Student: The target is a serine protease from Rhodococcus opacus: MGLAVPINSTTRQIIAALVSAGRVRRAWLGIAGMQVPLPPKLQGRIGSKTGLQVAGVSPGSPAAEAGLRRGDIMVELDGKPIVTTTAVQRLMVEDAIDRQIEITVWRNGALVDVFARPRELAA

The starting binder is a nanobody, numbered sequentially along its chain: QGQLVESGGGLVQPGGSLRLSCADAGDTFSIDILAWYRQAPGKERELVARISSGGSTKYADFVKGRFTISRDNAKSTLYLQMNSLKPEDTAMYYCARSEVVSPDDAKEYWGQGTRVTVSA

What is the site like?

Tutor: It spans a target helix carrying Lys41 and Arg45, strands with acidic Glu76, Glu102 and Asp113 and hydrophobic Leu111, Val112 and Phe115, and nearby loops. All structures and binding effects here are computed, not measured. The starting nanobody has no reliable pose.

Student: What does changing the binder's valine 100 to alanine in CDR3 do?

Tutor: It ranks worse than the start. Neither design is placed with confidence, so contacts cannot say why.

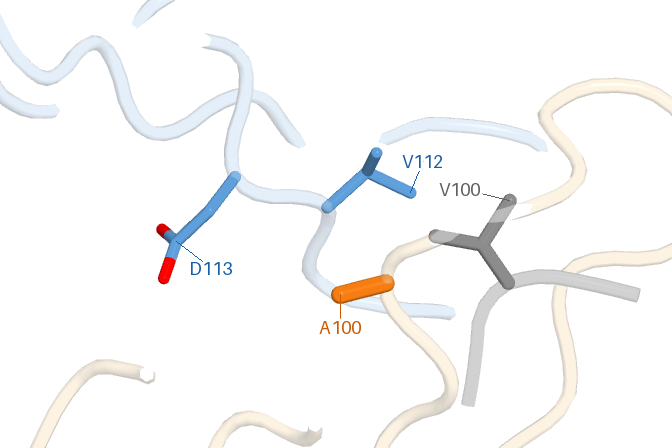
Valine 100 to alanine near target Val112 and Asp113, with the old side chain gray, the new orange and target residues blue. The close-ups each come from a single predicted structure, whose polar contacts are dashed; a bond that most other predictions lack is treated as absent in the text.

Student: And isoleucine 33 to leucine, in CDR1?

Tutor: That is a predicted loss against the start. The side chain only changes its branching, and the pose stays uncertain.

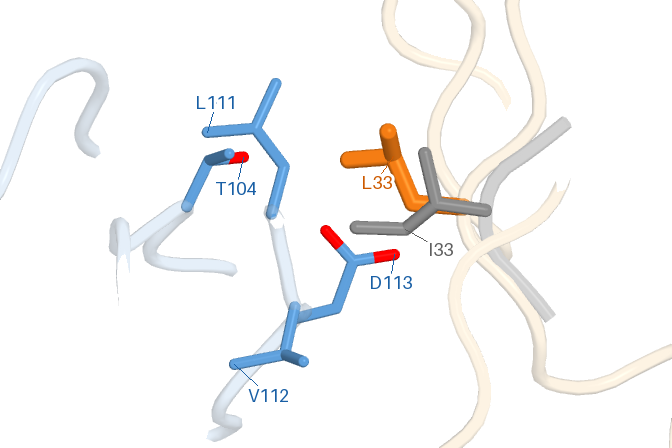
Isoleucine 33 to leucine near target Leu111 and Asp113.

Student: What about isoleucine 33 to lysine, glycine 54 to histidine and aspartate 105 to threonine?

Tutor: This candidate is inferior by the score. It alters all three CDRs without settling the pose.

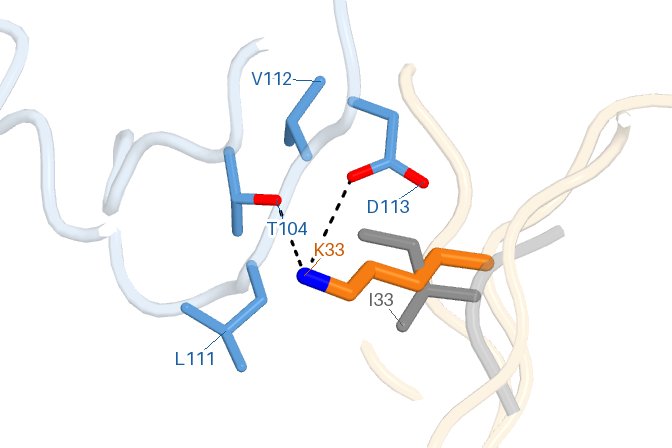
Isoleucine 33 to lysine near target Leu111 and Asp113.

Student: Arginine 50 to leucine, in CDR2?

Tutor: It is expected to reduce affinity. A positive charge goes, but there are no dependable contacts to interpret.

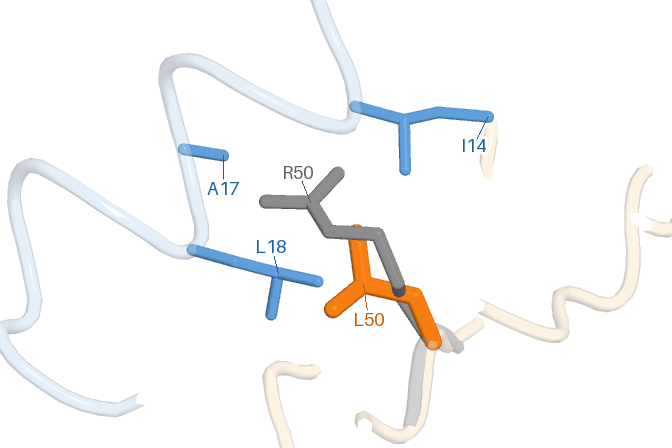
Arginine 50 to leucine near target Ile14 and Leu18, with the old binder overlaid on the new pose.

Student: Isoleucine 33 to methionine, serine 53 to histidine and lysine 58 to leucine?

Tutor: Together they rank worse. Placement remains doubtful, and no single replacement can be blamed.

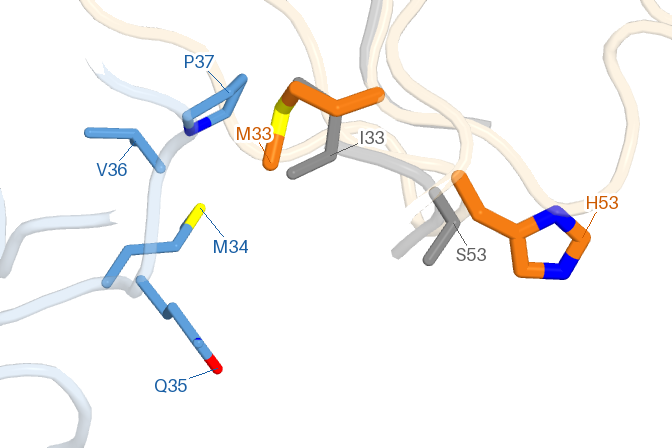
Isoleucine 33 to methionine and serine 53 to histidine near target Met34 to Pro37, with the old binder superimposed.

Student: Lysine 58 to glutamine, serine 98 to leucine and aspartate 104 to tyrosine?

Tutor: The result is a predicted loss. Removing two charges and adding hydrophobic surface yields no convincing pose.

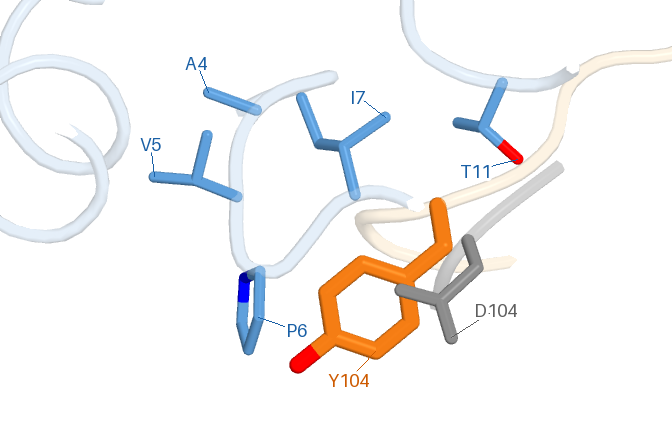
Aspartate 104 to tyrosine near target Val5, Pro6 and Ile7, with the old binder superimposed.

Student: Serine 98 to isoleucine with proline 103 to leucine?

Tutor: The pair is inferior by the score, so the start remains the running best. A greasier CDR3 leaves the interface undefined.

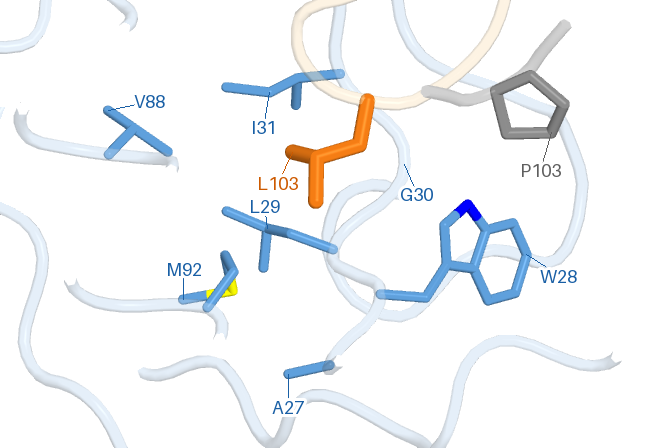
Proline 103 to leucine near target Trp28 and Leu29, with the old binder superimposed.

Student: Serine 56 to tyrosine, in CDR2?

Tutor: This ranks far better and becomes the running best. Where no pose was trustworthy before, the binder's Tyr56 now rests against target Asp78, Gly79 and Glu102. Its broad ring plausibly anchors the loop on a surface that serine is too small to cover.

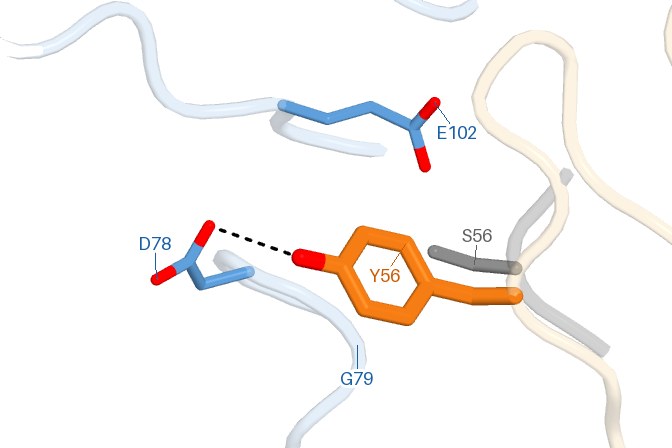
Serine 56 to tyrosine near target Asp78, Gly79 and Glu102.

Student: Keeping that tyrosine, what about serine 52 to lysine?

Tutor: It is expected to reduce affinity sharply. The binder's Ser52 hydrogen-bonds to target Glu102, and with lysine the pose becomes unreliable. Despite its complementary charge, lysine is probably too long here.

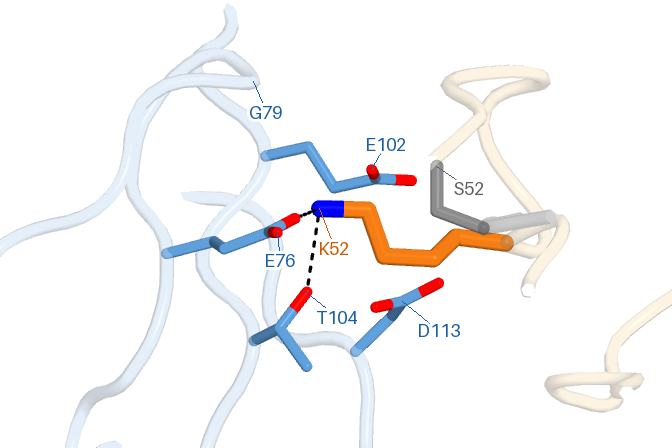
Serine 52 to lysine near target Glu76, Glu102 and Asp113.

Student: Aspartate 104 to isoleucine with alanine 106 to glycine?

Tutor: That ranks far worse. The binder's Asp104 forms a salt bridge with target Arg69 and a backbone hydrogen bond to target Asn108, while its Ala106 only grazes the surface. The candidate has no dependable pose. Losing the charge pair may matter, though glycine could also loosen CDR3.

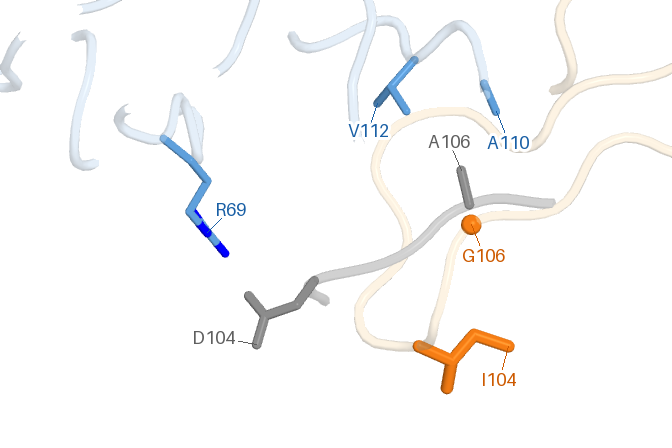
Aspartate 104 to isoleucine and alanine 106 to glycine, overlaid on the earlier pose, near target Arg69, Ala110 and Val112.

Student: Isoleucine 33 to leucine and valine 100 to alanine, now together?

Tutor: They are superior by the score, and both carry forward. The binder's Leu33 keeps isoleucine's packing against target Leu111 and Asp113, but not Val112. Its Ala100 brushes target Val112, as valine does, and also Arg107. Elsewhere, binder Asp105 gains a hydrogen bond to target Asn108, while binder Lys58 loses its packing on target Gly47 and salt bridge with Glu76. Each replacement alone ranks worse on the start, so their value seems to depend on binder Tyr56, or on each other.

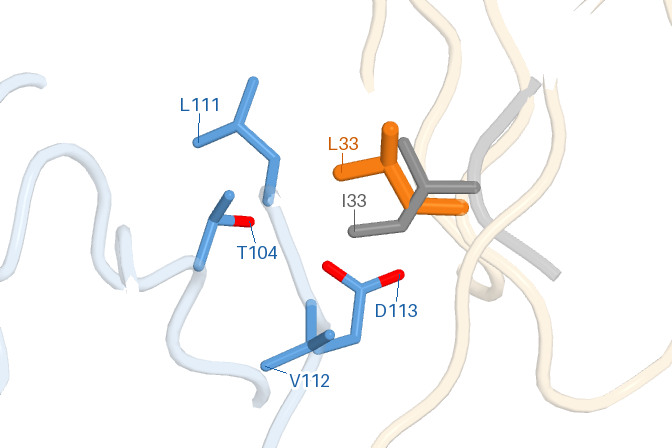
Isoleucine 33 to leucine near target Leu111, Val112 and Asp113.

Student: Leucine 33 to tryptophan?

Tutor: A large predicted loss follows. Leucine's fit against target Leu111 and Asp113 gives way to an uncertain pose, suggesting too little room for tryptophan.

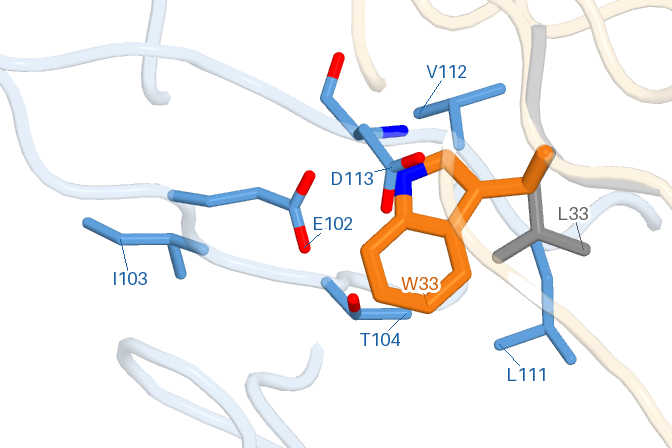
Leucine 33 to tryptophan, overlaid on the earlier pose, near target Thr104, Leu111 and Asp113.

Student: Glycine 54 to serine, serine 98 to threonine and valine 101 to threonine?

Tutor: This candidate is far inferior by the score. Binder position 54 keeps its backbone hydrogen bond to target Glu102 and adds another bond, 98 still bonds to target Leu111's backbone, and 101 has no steady contact either way. However, binder Ser53 loses a hydrogen bond to target Asp113. CDR2 may need glycine's flexibility, but the three effects cannot be separated.

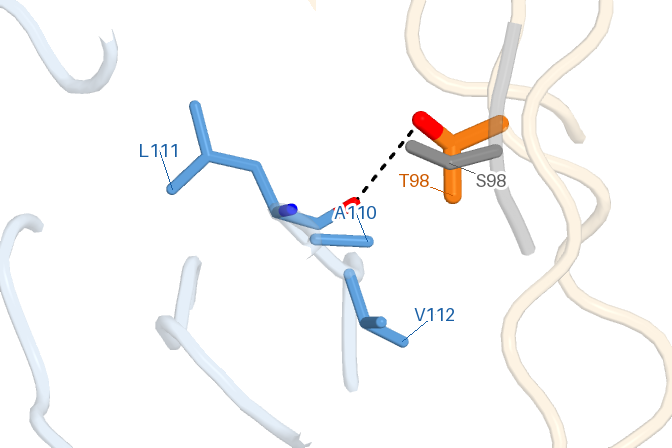
Serine 98 to threonine near target Ala110, Leu111 and Val112.

Student: Serine 53 to tyrosine with glycine 54 to asparagine?

Tutor: These rank far worse. In the running best, both positions hydrogen-bond to target Glu102, and the serine also to Asp113. The candidate cannot be placed reliably, perhaps because larger side chains crowd this turn.

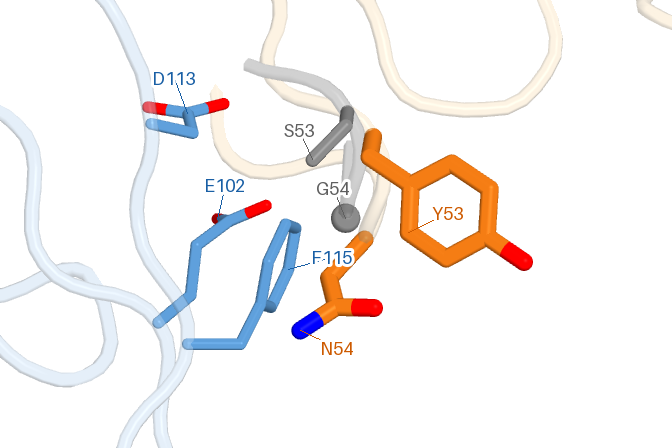
Serine 53 to tyrosine and glycine 54 to asparagine near target Glu102, Asp113 and Phe115.

Student: Tyrosine 56 to serine with valine 101 to threonine?

Tutor: They are expected to reduce affinity greatly. The ring lying on target Asp78, Gly79 and Glu102 disappears, along with confidence in the pose. Binder Val101 has no lasting contact, and the earlier single replacement at 56 points to the missing tyrosine as the likelier cause.

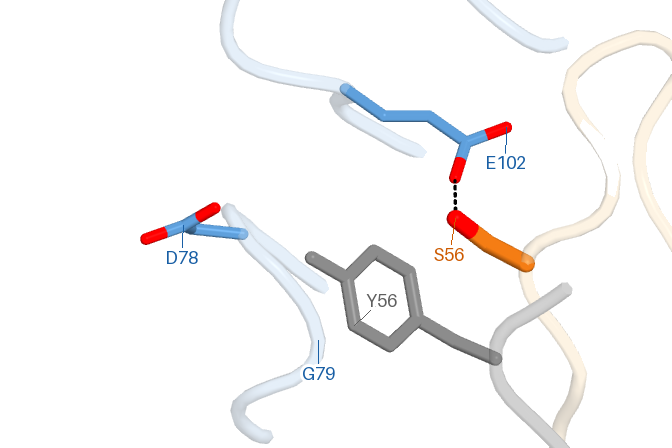
Tyrosine 56 to serine near target Asp78, Gly79 and Glu102.

Student: Isoleucine 31 to arginine, serine 53 to isoleucine and proline 103 to glutamate?

Tutor: They bring a predicted gain and join the running best. Binder Ile53 trades serine's side-chain hydrogen bonds to target Glu102 and Asp113 for packing against Asp113 and Phe115, keeping the backbone bond to Asp113. Before and after, binder position 31 has no stable contact and 103 just skims target Arg69. Binder Ala106 now packs against target Arg107, while binder Asp105 loses its bond to target Asn108. The new packing may help, but the credit belongs to the set.

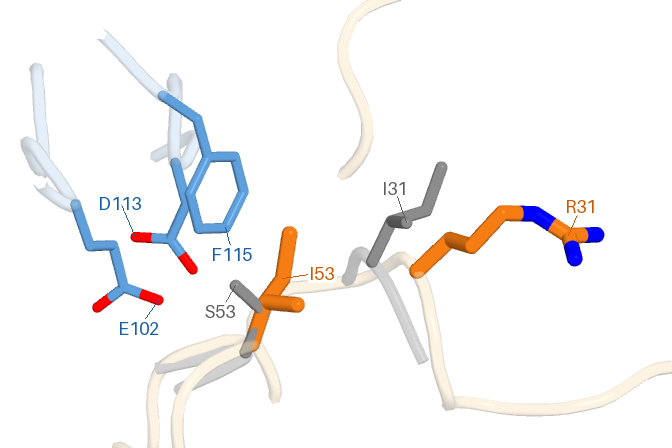
Serine 53 to isoleucine and isoleucine 31 to arginine, shown with target Glu102, Asp113 and Phe115.

Student: Aspartate 32 to serine, in CDR1?

Tutor: It is expected to enhance affinity, and is kept. Neither residue touches the target consistently, so contacts do not explain this. Less negative charge facing an acidic patch is one possibility.

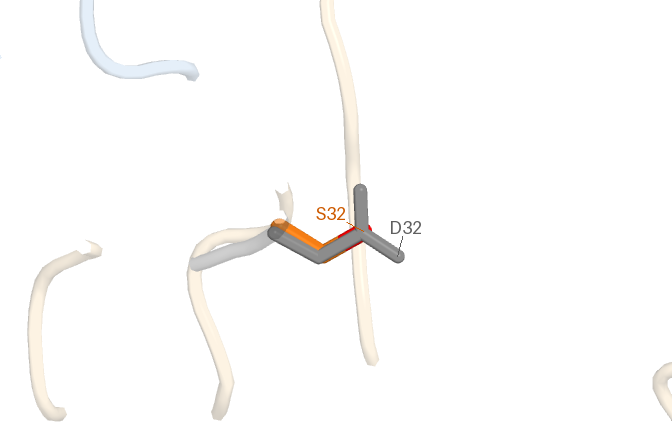
Aspartate 32 to serine, with no target residue close enough to draw.

Student: Isoleucine 53 to threonine with serine 98 to threonine?

Tutor: The pair ranks worse than the running best. Both positions retain their contacts, binder Thr53 adds a hydrogen bond to target Asp113, and binder Thr98 adds packing against target Leu111. Yet binder Ala100 loses its packing against target Val112. Extra contacts need not mean a better fit overall.

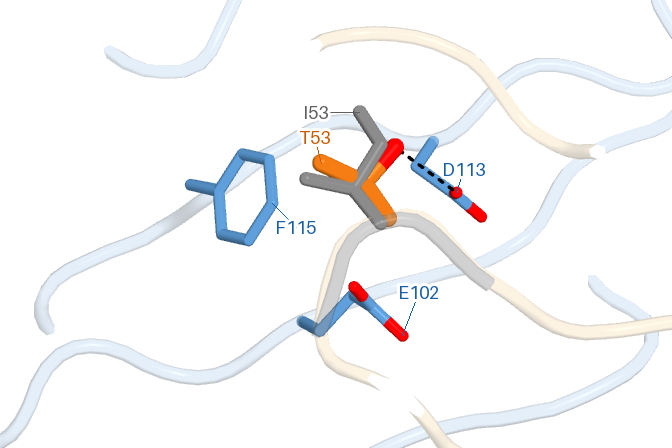
Isoleucine 53 to threonine near target Glu102, Asp113 and Phe115.

Student: Which design is best overall?

Tutor: The nanobody carrying Arg31, Ser32, Leu33, Ile53, Tyr56, Ala100 and Glu103, which ranks far better than the start: QGQLVESGGGLVQPGGSLRLSCADAGDTFSRSLLAWYRQAPGKERELVARISIGGYTKYADFVKGRFTISRDNAKSTLYLQMNSLKPEDTAMYYCARSEAVSEDDAKEYWGQGTRVTVSA

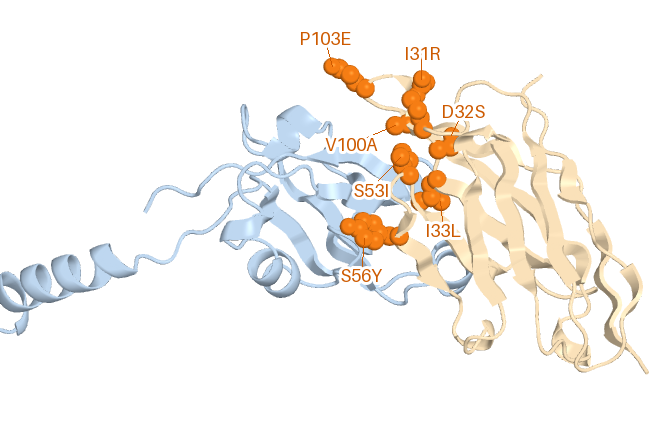
The final complex, with the target pale blue, the binder pale orange and side chains differing from the start as orange spheres.

Student: What does this target want from a binder?

Tutor: The predictions favor a CDR2 fitted closely to the acidic patch. The clearest case is tyrosine at binder position 56, which in the final model both packs there and hydrogen-bonds to target Asp78. The binder's small Ser52 and Gly54 bond to target Glu102, its hydrophobic Ile53 meets target Phe115, and its Arg50 pairs with target Glu76.

Along target Leu111 to Asp113, they favor modest side chains: binder Leu33, Ser98 and Ala100. Acidic binder Asp104 and Glu108 pair with target Arg69 and Arg45 respectively, while framework Tyr37, Glu44 and Leu47 of the binder meet the target helix.

They disfavor lysine at binder position 52, tryptophan at 33 and losing the ring at 56. Less certainly, since these replacements come in combinations, they also argue against enlarging the binder's Gly54 or Ser98, or removing its charge at 104.